Designing a nanobody against the putative monooxygenase ydhR

The target is ydhR, a putative monooxygenase from Pseudonocardia, and the sequence used here may be just one domain of it.

Target sequence: MAAMQTFVITFRLHDMTDDGYRALRDELAPAFAELPGLLATVWLADAATGTFGGVHLFTDTGAADAFAESRLFRTVVLCPHLADLRVQRFTVDETTTRRTQPGIRIVPTGAITLWPTAGTRSG

The binder is a 126-residue nanobody, starting from this sequence: QVQLQESGGGLVQAGGSLRLSCAASGGLSSLKVLAWFRQAPGKAREFAAGILTMINLADYEDSVKGRFTISRDNAKNTMYLQMNSLKPEDTAVYYCAASSNFMSLFTGKDSGFEYWGKGTQVTVSS

Here is the predicted structure of the unmutated complex.
């Protein structure tokens, strides 16, 4: 069965400034973008608590498994600057997720809609 | 501009140890990945070990993990490969390589690396 999967990864910073983390994130972003079967990544930040992370959505279990076995994943898990690392993996409830998708259209700049939404108008 | 030179290769008995050095010069501040590749006779050149310079994090090919250690001495602009518990299968020409692109570690392909040394021979006798 090909079920959509998501990873929720959160951490705090250790021995790295917020600017240093931004630089690291910018270096990692192209690697995430090229992952086979990645549908979207939402990068998380809570500057008040110093908590950061990402939500990474994959098309199926095969893509999620490949990510979990990748050097990119090992880089995140073993990175000495990411403290209190939590990695959680979930199967996506696709029906409910589709019902709650915001419709975002940006013209002429690109907007990515994860799912088509009923009644969304292009602006 | 970036120039890489390997040294430290040679003949060693199985079970022995050897340390390779890679001296670097030129525009070193742009380098984001440093790596060792190896090419056994009649085989394609393959990734052995690499390190992300920004976070000093190393990764290894499974066949060398636990036996090989990559490290750096920034004062000397030198990267090292400490090779322990050597096996005849480790016989190869070892190349140091560098890339200005973080992605090159994640692919592990030689096509992702812009700068190469000339290689140093390591021969492991039984």
């Amino acid at each position: 069965m090909a079920a959509m999967q998501t990873f929720v990864i959160t951490f705090r910073l250790h021995d790295m400034t917020d600017d240093g983390y931004r630089a690291l994130r910018d270096e990692l972003a192209p690697a995430f973008a090229e992952l086979p079967g990645l549908l979207a990544t939402v990068w998380l930040a809570d500057a008040a608590t110093g908590t950061f992370g990402g939500v990474h959505l994959f098309t199926d279990t095969g893509a999620a498994d490949a990510f979990a076995e990748s050097r990119l994943f090992r880089t995140v898990v073993l990175c000495p600057h990411l403290a209190d690392l939590r990695v959680q993996r979930f199967t996506v409830d696709e029906t409910t997720t589709r019902r709650t998708q915001p419709g975002i259209r940006i013209v002429p700049t690109g907007a990515i809609t994860l799912w088509p939404t009923a009644g969304t108008r292009s602006g | 501009q970036v120039q890489l030179q390997e040294s430290g290769g040679g003949l060693v008995q199985a079970g022995g140890s050897l340390r390779l050095s890679c001296a670097a010069s030129g525009g070193l501040s742009s380098l984001k990945v440093l790596a060792w590749f190896r090419q056994a006779p009649g085989k394609a050149r393959e990734f052995a070990a690499g390190i992300l310079t920004m976070i000093n994090l190393a990764d290894y090919e499974d066949s060398v993990k636990g036996r090989f250690t990559i490290s750096r001495d920034n004062a000397k602009n030198t990267m090292y490969l400490q090779m322990n518990s050597l096996k005849p299968e480790d016989t190869a020409v070892y190349y140091c390589a560098a890339s200005s692109n973080f992605m090159s570690l994640f692919t592990g392909k030689d096509s992702g690396f812009e700068y190469w040394g000339k290689g140093t021979q390591v021969t492991v006798s039984s």

The site is mostly helical. One stretch of the target supplies Ala23, Leu24, Glu27, Leu28, Pro30, Ala31 and Glu34. Another supplies Arg71, Leu72, Arg74, Thr75 and Leu78, then runs into a loop carrying Cys79, Pro80 and His81. The nanobody meets them chiefly with its CDR2 and CDR3 loops. Both chains are numbered sequentially, without an antibody numbering scheme.

All structures here are computed, and every binding outcome is a prediction from the modeled interface, not a measurement. Each design mutates the incumbent, the best binder so far, and is compared with it.

Design 1. What is modeled here is I55Y, D59E and L105Q, and the combination appears to impair binding severely. In CDR2, Ile55 originally rests against the target's Leu24, Cys79 and His81, while Asp59 forms salt bridges with its Arg71 and Arg74. Leu105 in CDR3 only grazes Arg71. The variant has no reliable pose, so the blame cannot be divided. The starting design remains the incumbent.

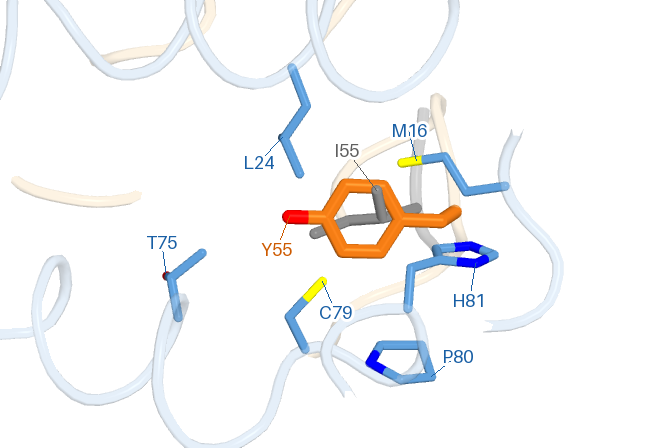
I55Y laid onto the earlier pose near target Leu24, Cys79 and His81, with the old side chain gray, the new one orange and target residues blue. Only one of the repeated predictions is pictured each time, with dashes for its possible hydrogen bonds; the text follows the consensus of the predictions, so the two can differ.

Design 2. If L57F and F102Y are introduced, the predicted verdict is a large impairment. The binder's Leu57 lies on the target's Thr75 and Leu78, and its Phe102 covers Leu24, Glu27 and Leu28. Extra bulk at 57 or a hydroxyl beside those leucines could be costly, but the model cannot place this variant with confidence. Neither mutation is kept.

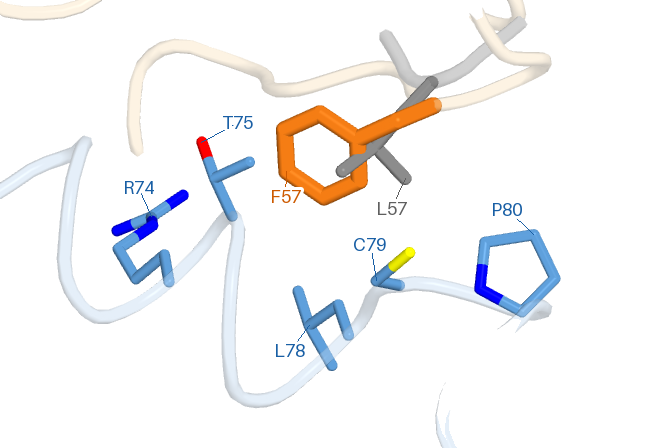
L57F beside target Thr75, Leu78 and Cys79.

Design 3. As far as predicted binding goes, I55N is highly detrimental. With this mutation alone, the model no longer settles on a pose. Asparagine is roughly the size of isoleucine but polar, which suggests that the patch around the target's Leu24 and Cys79 needs a nonpolar partner. Ile55 stays.

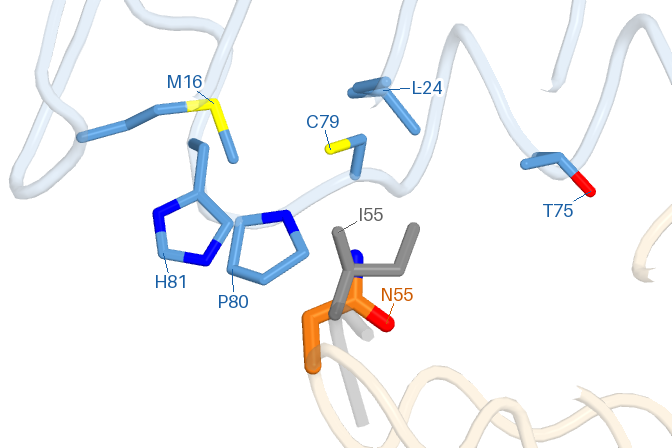
I55N laid onto the earlier pose near target Leu24, Cys79 and His81.

Design 4. If we introduce F106N, we expect much looser binding. Phe106 in CDR3 spans both helical stretches of the target, touching Leu28 and Ala31 on one and Arg71, Leu72 and Thr75 on the other. The asparagine variant docks with no certainty, probably because a small amide is a poor filler for this largely hydrophobic space. It is dropped.

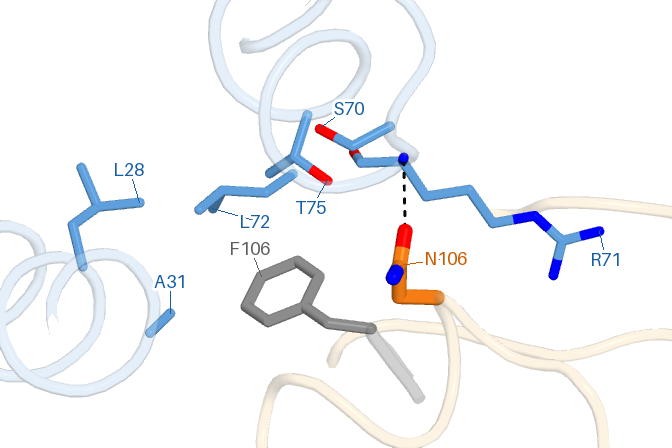
F106N among target Leu28, Ala31, Arg71, Leu72 and Thr75.

Design 5. The predicted outcome of F106L with G108S is an essentially unchanged complex. Leu106 keeps only the target's Arg71 and Leu72 as partners, while Ser108 hydrogen-bonds to Arg71, which glycine merely brushed. The binder's Phe47 loses Arg71, and its Met103 loses Pro30. Leucine seems tolerable at 106, though the new bond may be offsetting a cost. The incumbent stands.

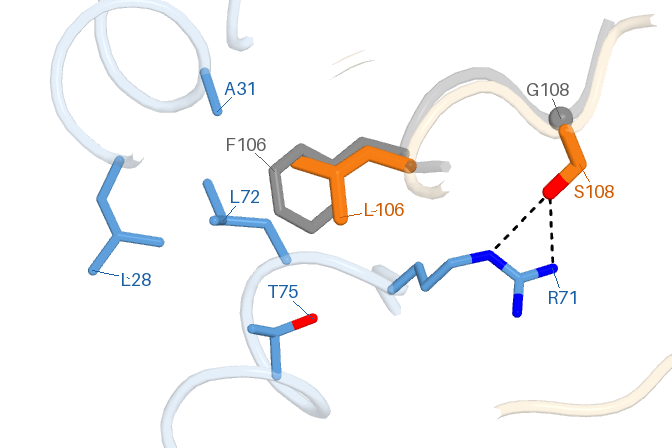
F106L and G108S near target Arg71, Leu72 and Thr75.

Design 6. After L57Q, M103F and F106W, the binder is predicted to lose a great deal of affinity. Glutamine puts a polar group where Leu57 meets the target's Leu78, phenylalanine replaces a methionine lying over its Pro30, Ala31 and Glu34, and tryptophan may crowd the space between the helices. No trustworthy pose emerges to separate these effects, and the set is discarded.

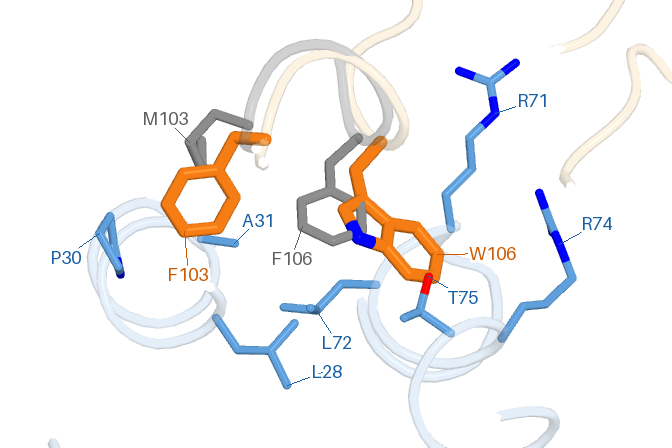
F106W and M103F laid onto the earlier pose near target Leu28, Pro30, Ala31 and Leu72.

Design 7. The mutation modeled here is F106Y, and it appears to weaken binding sharply. Tyr106 still packs against the target's Ala31, Arg71 and Leu72, but it gives up Leu28 and trades packing on Thr75 for a hydrogen bond. Together with the asparagine result, this implies that a polar group is unwelcome here even when it finds a partner. Phe106 is retained.

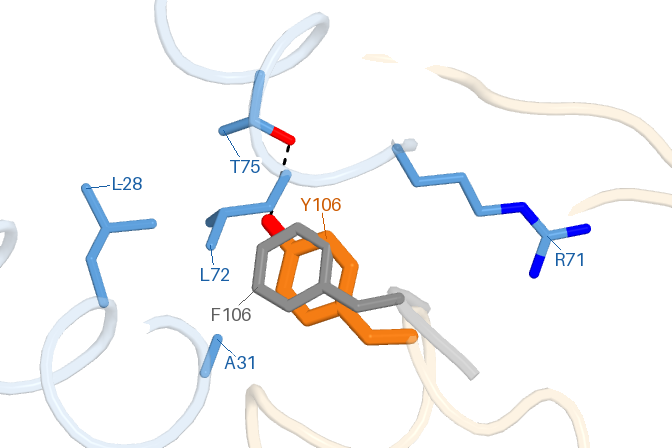
F106Y among target Leu28, Ala31, Leu72 and Thr75.

Design 8. With F102M and M103Q introduced, the predicted verdict is improvement. Met102 keeps the target's Glu27 and Leu28 but leaves Leu24, and Gln103 holds Ala31 without methionine's packing on Pro30 and Glu34. These thinner contacts do not explain the gain, although a flexible methionine may settle more easily than a ring. Both mutations enter the new incumbent.

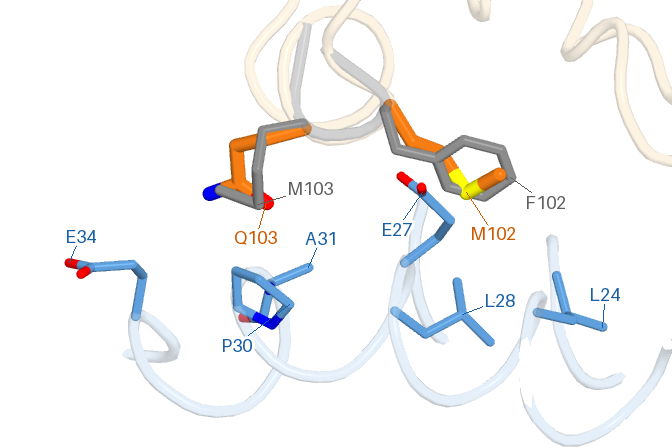
F102M and M103Q along target Glu27, Leu28, Pro30 and Ala31.

Design 9. For predicted binding, S30N is neutral. This CDR1 position makes no lasting contact with the target as either serine or asparagine, so swapping small polar side chains plausibly matters little. It is not carried forward.

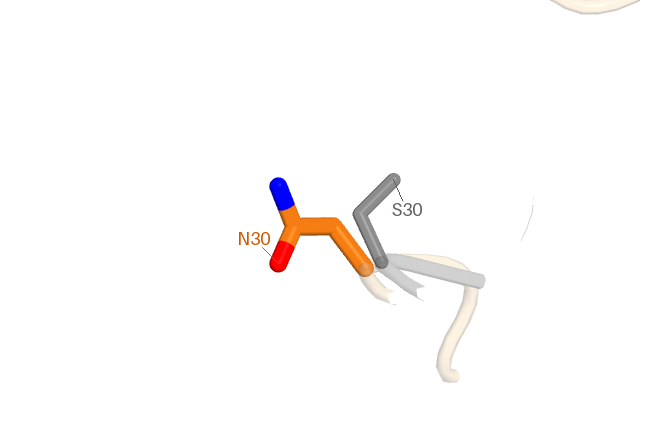
S30N, with no target residue near enough to be drawn.

Design 10. If we introduce L52I and T107Y, we expect binding to hold about steady. Ile52 in CDR2 packs against the target's Thr75, which leucine scarcely reached. Tyr107 hydrogen-bonds to its Glu34, whereas threonine only skimmed Arg71. Meanwhile the binder's Met54 loses Glu27, so gains and losses may cancel. The incumbent is unchanged.

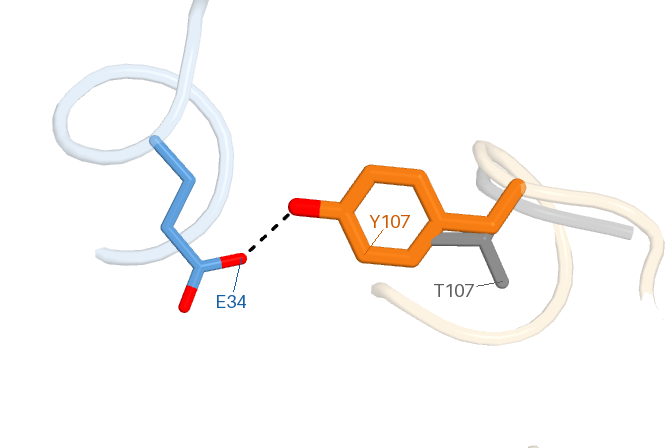
T107Y beside target Glu34.

Design 11. Together, L52F, M54I and D59Q are predicted to destabilize the complex greatly. Phe52 reaches the target's Thr75, but Ile54 gives up methionine's packing along Ala23, Leu24 and Glu27. Gln59 hydrogen-bonds to Thr75 and forfeits the salt bridges to Arg71 and Arg74. The binder's Met102 also leaves Leu28. New backbone hydrogen bonds from its Leu105 and Phe106 to Arg71 apparently cannot make up for these losses, and nothing is kept.

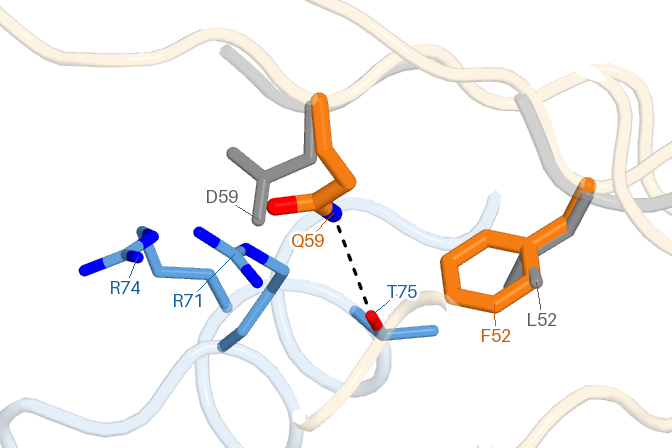
D59Q and L52F near target Arg71, Arg74 and Thr75.

Design 12. After L105Y, the binder shows a predicted gain in affinity over the incumbent. Leucine hardly touched the target's Arg71, whereas Tyr105 packs against it and makes a backbone hydrogen bond to it. A flat aromatic ring is a good partner for arginine, and that probably outweighs the binder's Met102 slipping off Leu28. This single mutation is adopted.

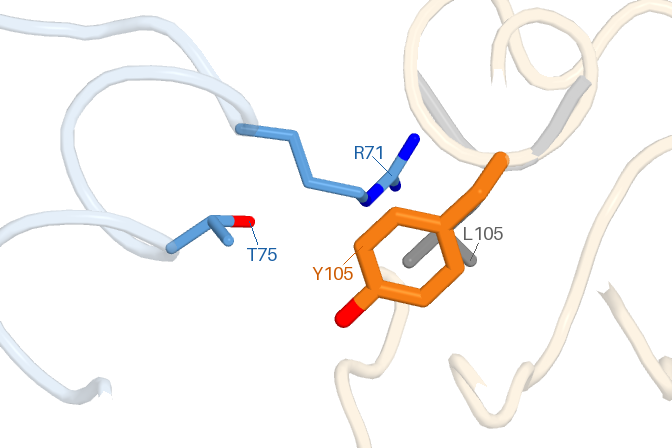
L105Y beside target Arg71 and Thr75.

Design 13. This model carries L52W, I55L and Y105F, which appear to impair binding heavily. Trp52 spreads over the target's Leu24, Glu27, Leu28 and Thr75, but Leu55 all but loses Leu24, Cys79 and His81. The binder's Leu57, Met102 and Gln103 also shed contacts, as if tryptophan were propping the surfaces apart. Phe105 preserves tyrosine's interactions with Arg71, making it the least likely culprit. Design 12 remains the incumbent.

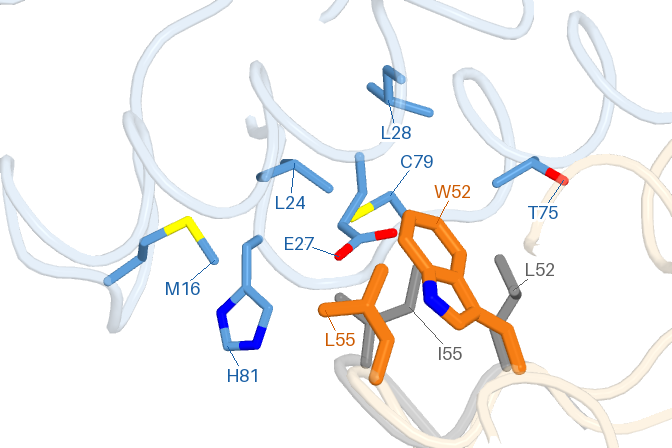
I55L and L52W near target Leu24, Leu28, Thr75 and Cys79.

Design 14. If I55W and D59N are introduced, the computed verdict is severe impairment. Trp55 adds the target's Thr75 and Pro80 to isoleucine's contacts, but the neighboring Met54 loses Ala23 and Leu24. Uncharged Asn59 still touches Arg71, yet cannot form salt bridges. Backbone bonding to Arg71 shifts from the binder's Tyr105 to Phe106 and Thr107. Bulk, lost charge or both could be responsible, and the pair is dropped.

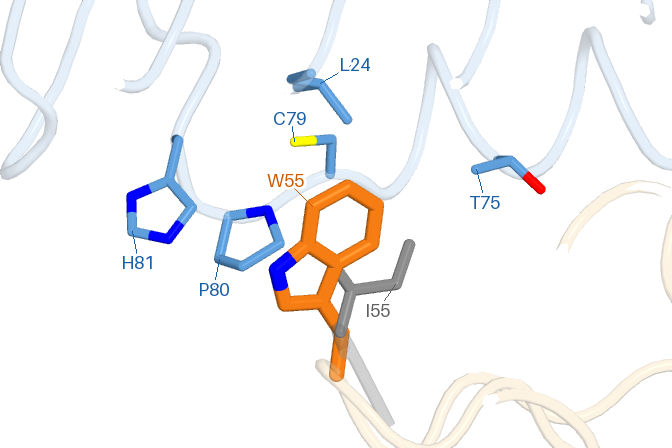
I55W near target Leu24, Cys79, Pro80 and His81, with the old binder laid onto the new pose.

Design 15. As far as modeled binding goes, D59R, Y105R and F106Y are strongly detrimental. There is no dependable pose to inspect. Both new arginines replace residues facing the target's Arg71, so charge repulsion is plausible, but F106Y has already fared badly alone and could be enough. The incumbent holds.

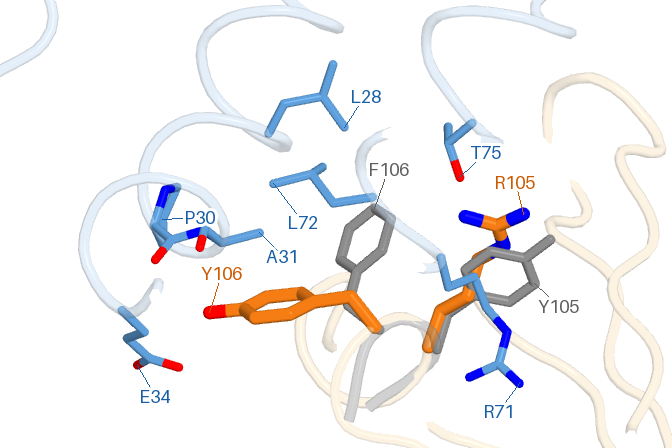
F106Y and Y105R laid onto the earlier pose near target Leu28, Arg71, Leu72 and Thr75.

Design 16. If we introduce M54L and I55Y, the prediction is far looser binding. Leu54 keeps just a glancing contact with the target's Leu24. Tyr55 hydrogen-bonds to the backbone of Thr75 and packs on Cys79 and Pro80, but abandons Leu24 and His81. Both mutations thus loosen CDR2's hold on Leu24, a likely source of the loss. Neither is kept.

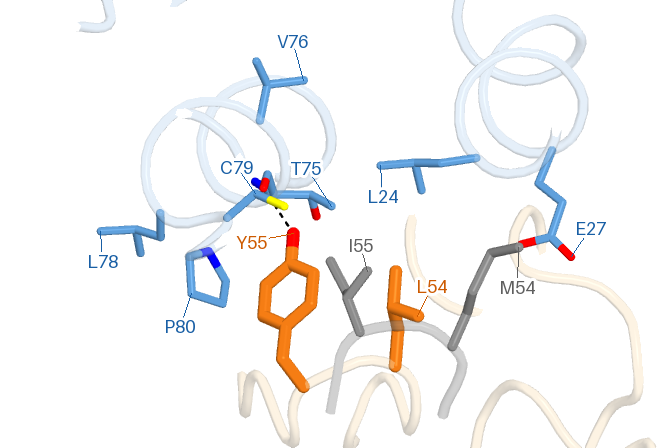
I55Y and M54L near target Leu24, Thr75, Cys79 and Pro80.

Design 17. The predicted outcome of L52I, Q103F and F106L is a more stable complex. Ile52 again packs on the target's Thr75. Phe103 covers Pro30, Ala31 and Glu34, giving up a hydrogen bond that glutamine makes to the Ala31 backbone in the incumbent. Leu106 retains Leu28, Ala31, Leu72 and Thr75 but releases Arg71. Elsewhere in the binder, Met102 gains a backbone hydrogen bond to Glu27, Thr107 meets Ala31 and Lys109 forms a salt bridge with Glu34, while Asp59 and Glu61 lose theirs to Arg71. CDR3 seems to sit better against the Glu27 to Glu34 stretch, though no one mutation can take the credit. All three are kept.

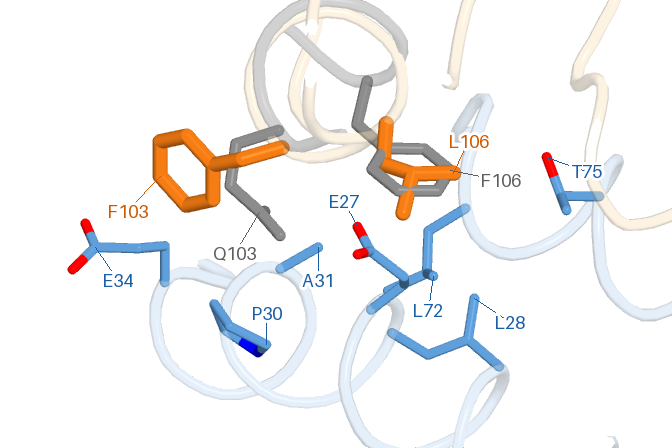
F106L and Q103F against target Leu28, Pro30, Ala31, Glu34 and Leu72.

Design 17 is the best overall, with a confidently modeled interface and predicted binding far better than the start. It differs from the starting nanobody by L52I, F102M, M103F, L105Y and F106L.

Final sequence: QVQLQESGGGLVQAGGSLRLSCAASGGLSSLKVLAWFRQAPGKAREFAAGIITMINLADYEDSVKGRFTISRDNAKNTMYLQMNSLKPEDTAVYYCAASSNMFSYLTGKDSGFEYWGKGTQVTVSS

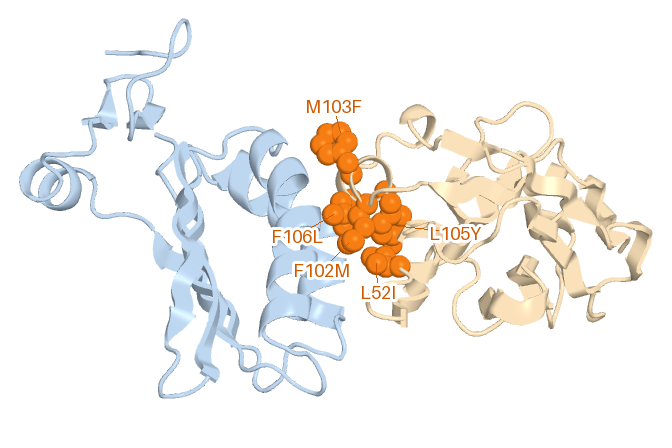
The whole final complex, with the target pale blue, the binder pale orange and the side chains that differ from the start as orange spheres.

The predictions favor a binder that lays well-fitted nonpolar side chains across the target's helices. Position 106, between the target's Leu28 and Leu72, suits leucine or phenylalanine, while asparagine and tyrosine each fare badly. Position 55 does best as isoleucine against Leu24, Cys79 and His81. Every design replacing it ranks far lower, although only asparagine is tested alone. Met54, Leu57 and a modestly sized residue at 52, such as isoleucine, complete the CDR2 surface. Methionine at 102 and phenylalanine at 103 serve along the target's Glu27 to Glu34, with the caveat that both arrive alongside other mutations.

Around that core, the models favor tyrosine at 105 against the target's Arg71, the only gain traced to a single mutation. They also favor complementary charges: in the final design, the binder's Asp59 pairs with Arg74, Asp110 with Arg71 and Lys109 with Glu34. The likely things to avoid are polar groups at 55 and 106, large rings in CDR2, and loss or reversal of the negative charge at 59, though the last two rest on combined mutations. An added hydrogen bond or a wider footprint is not enough if it displaces the packing around it.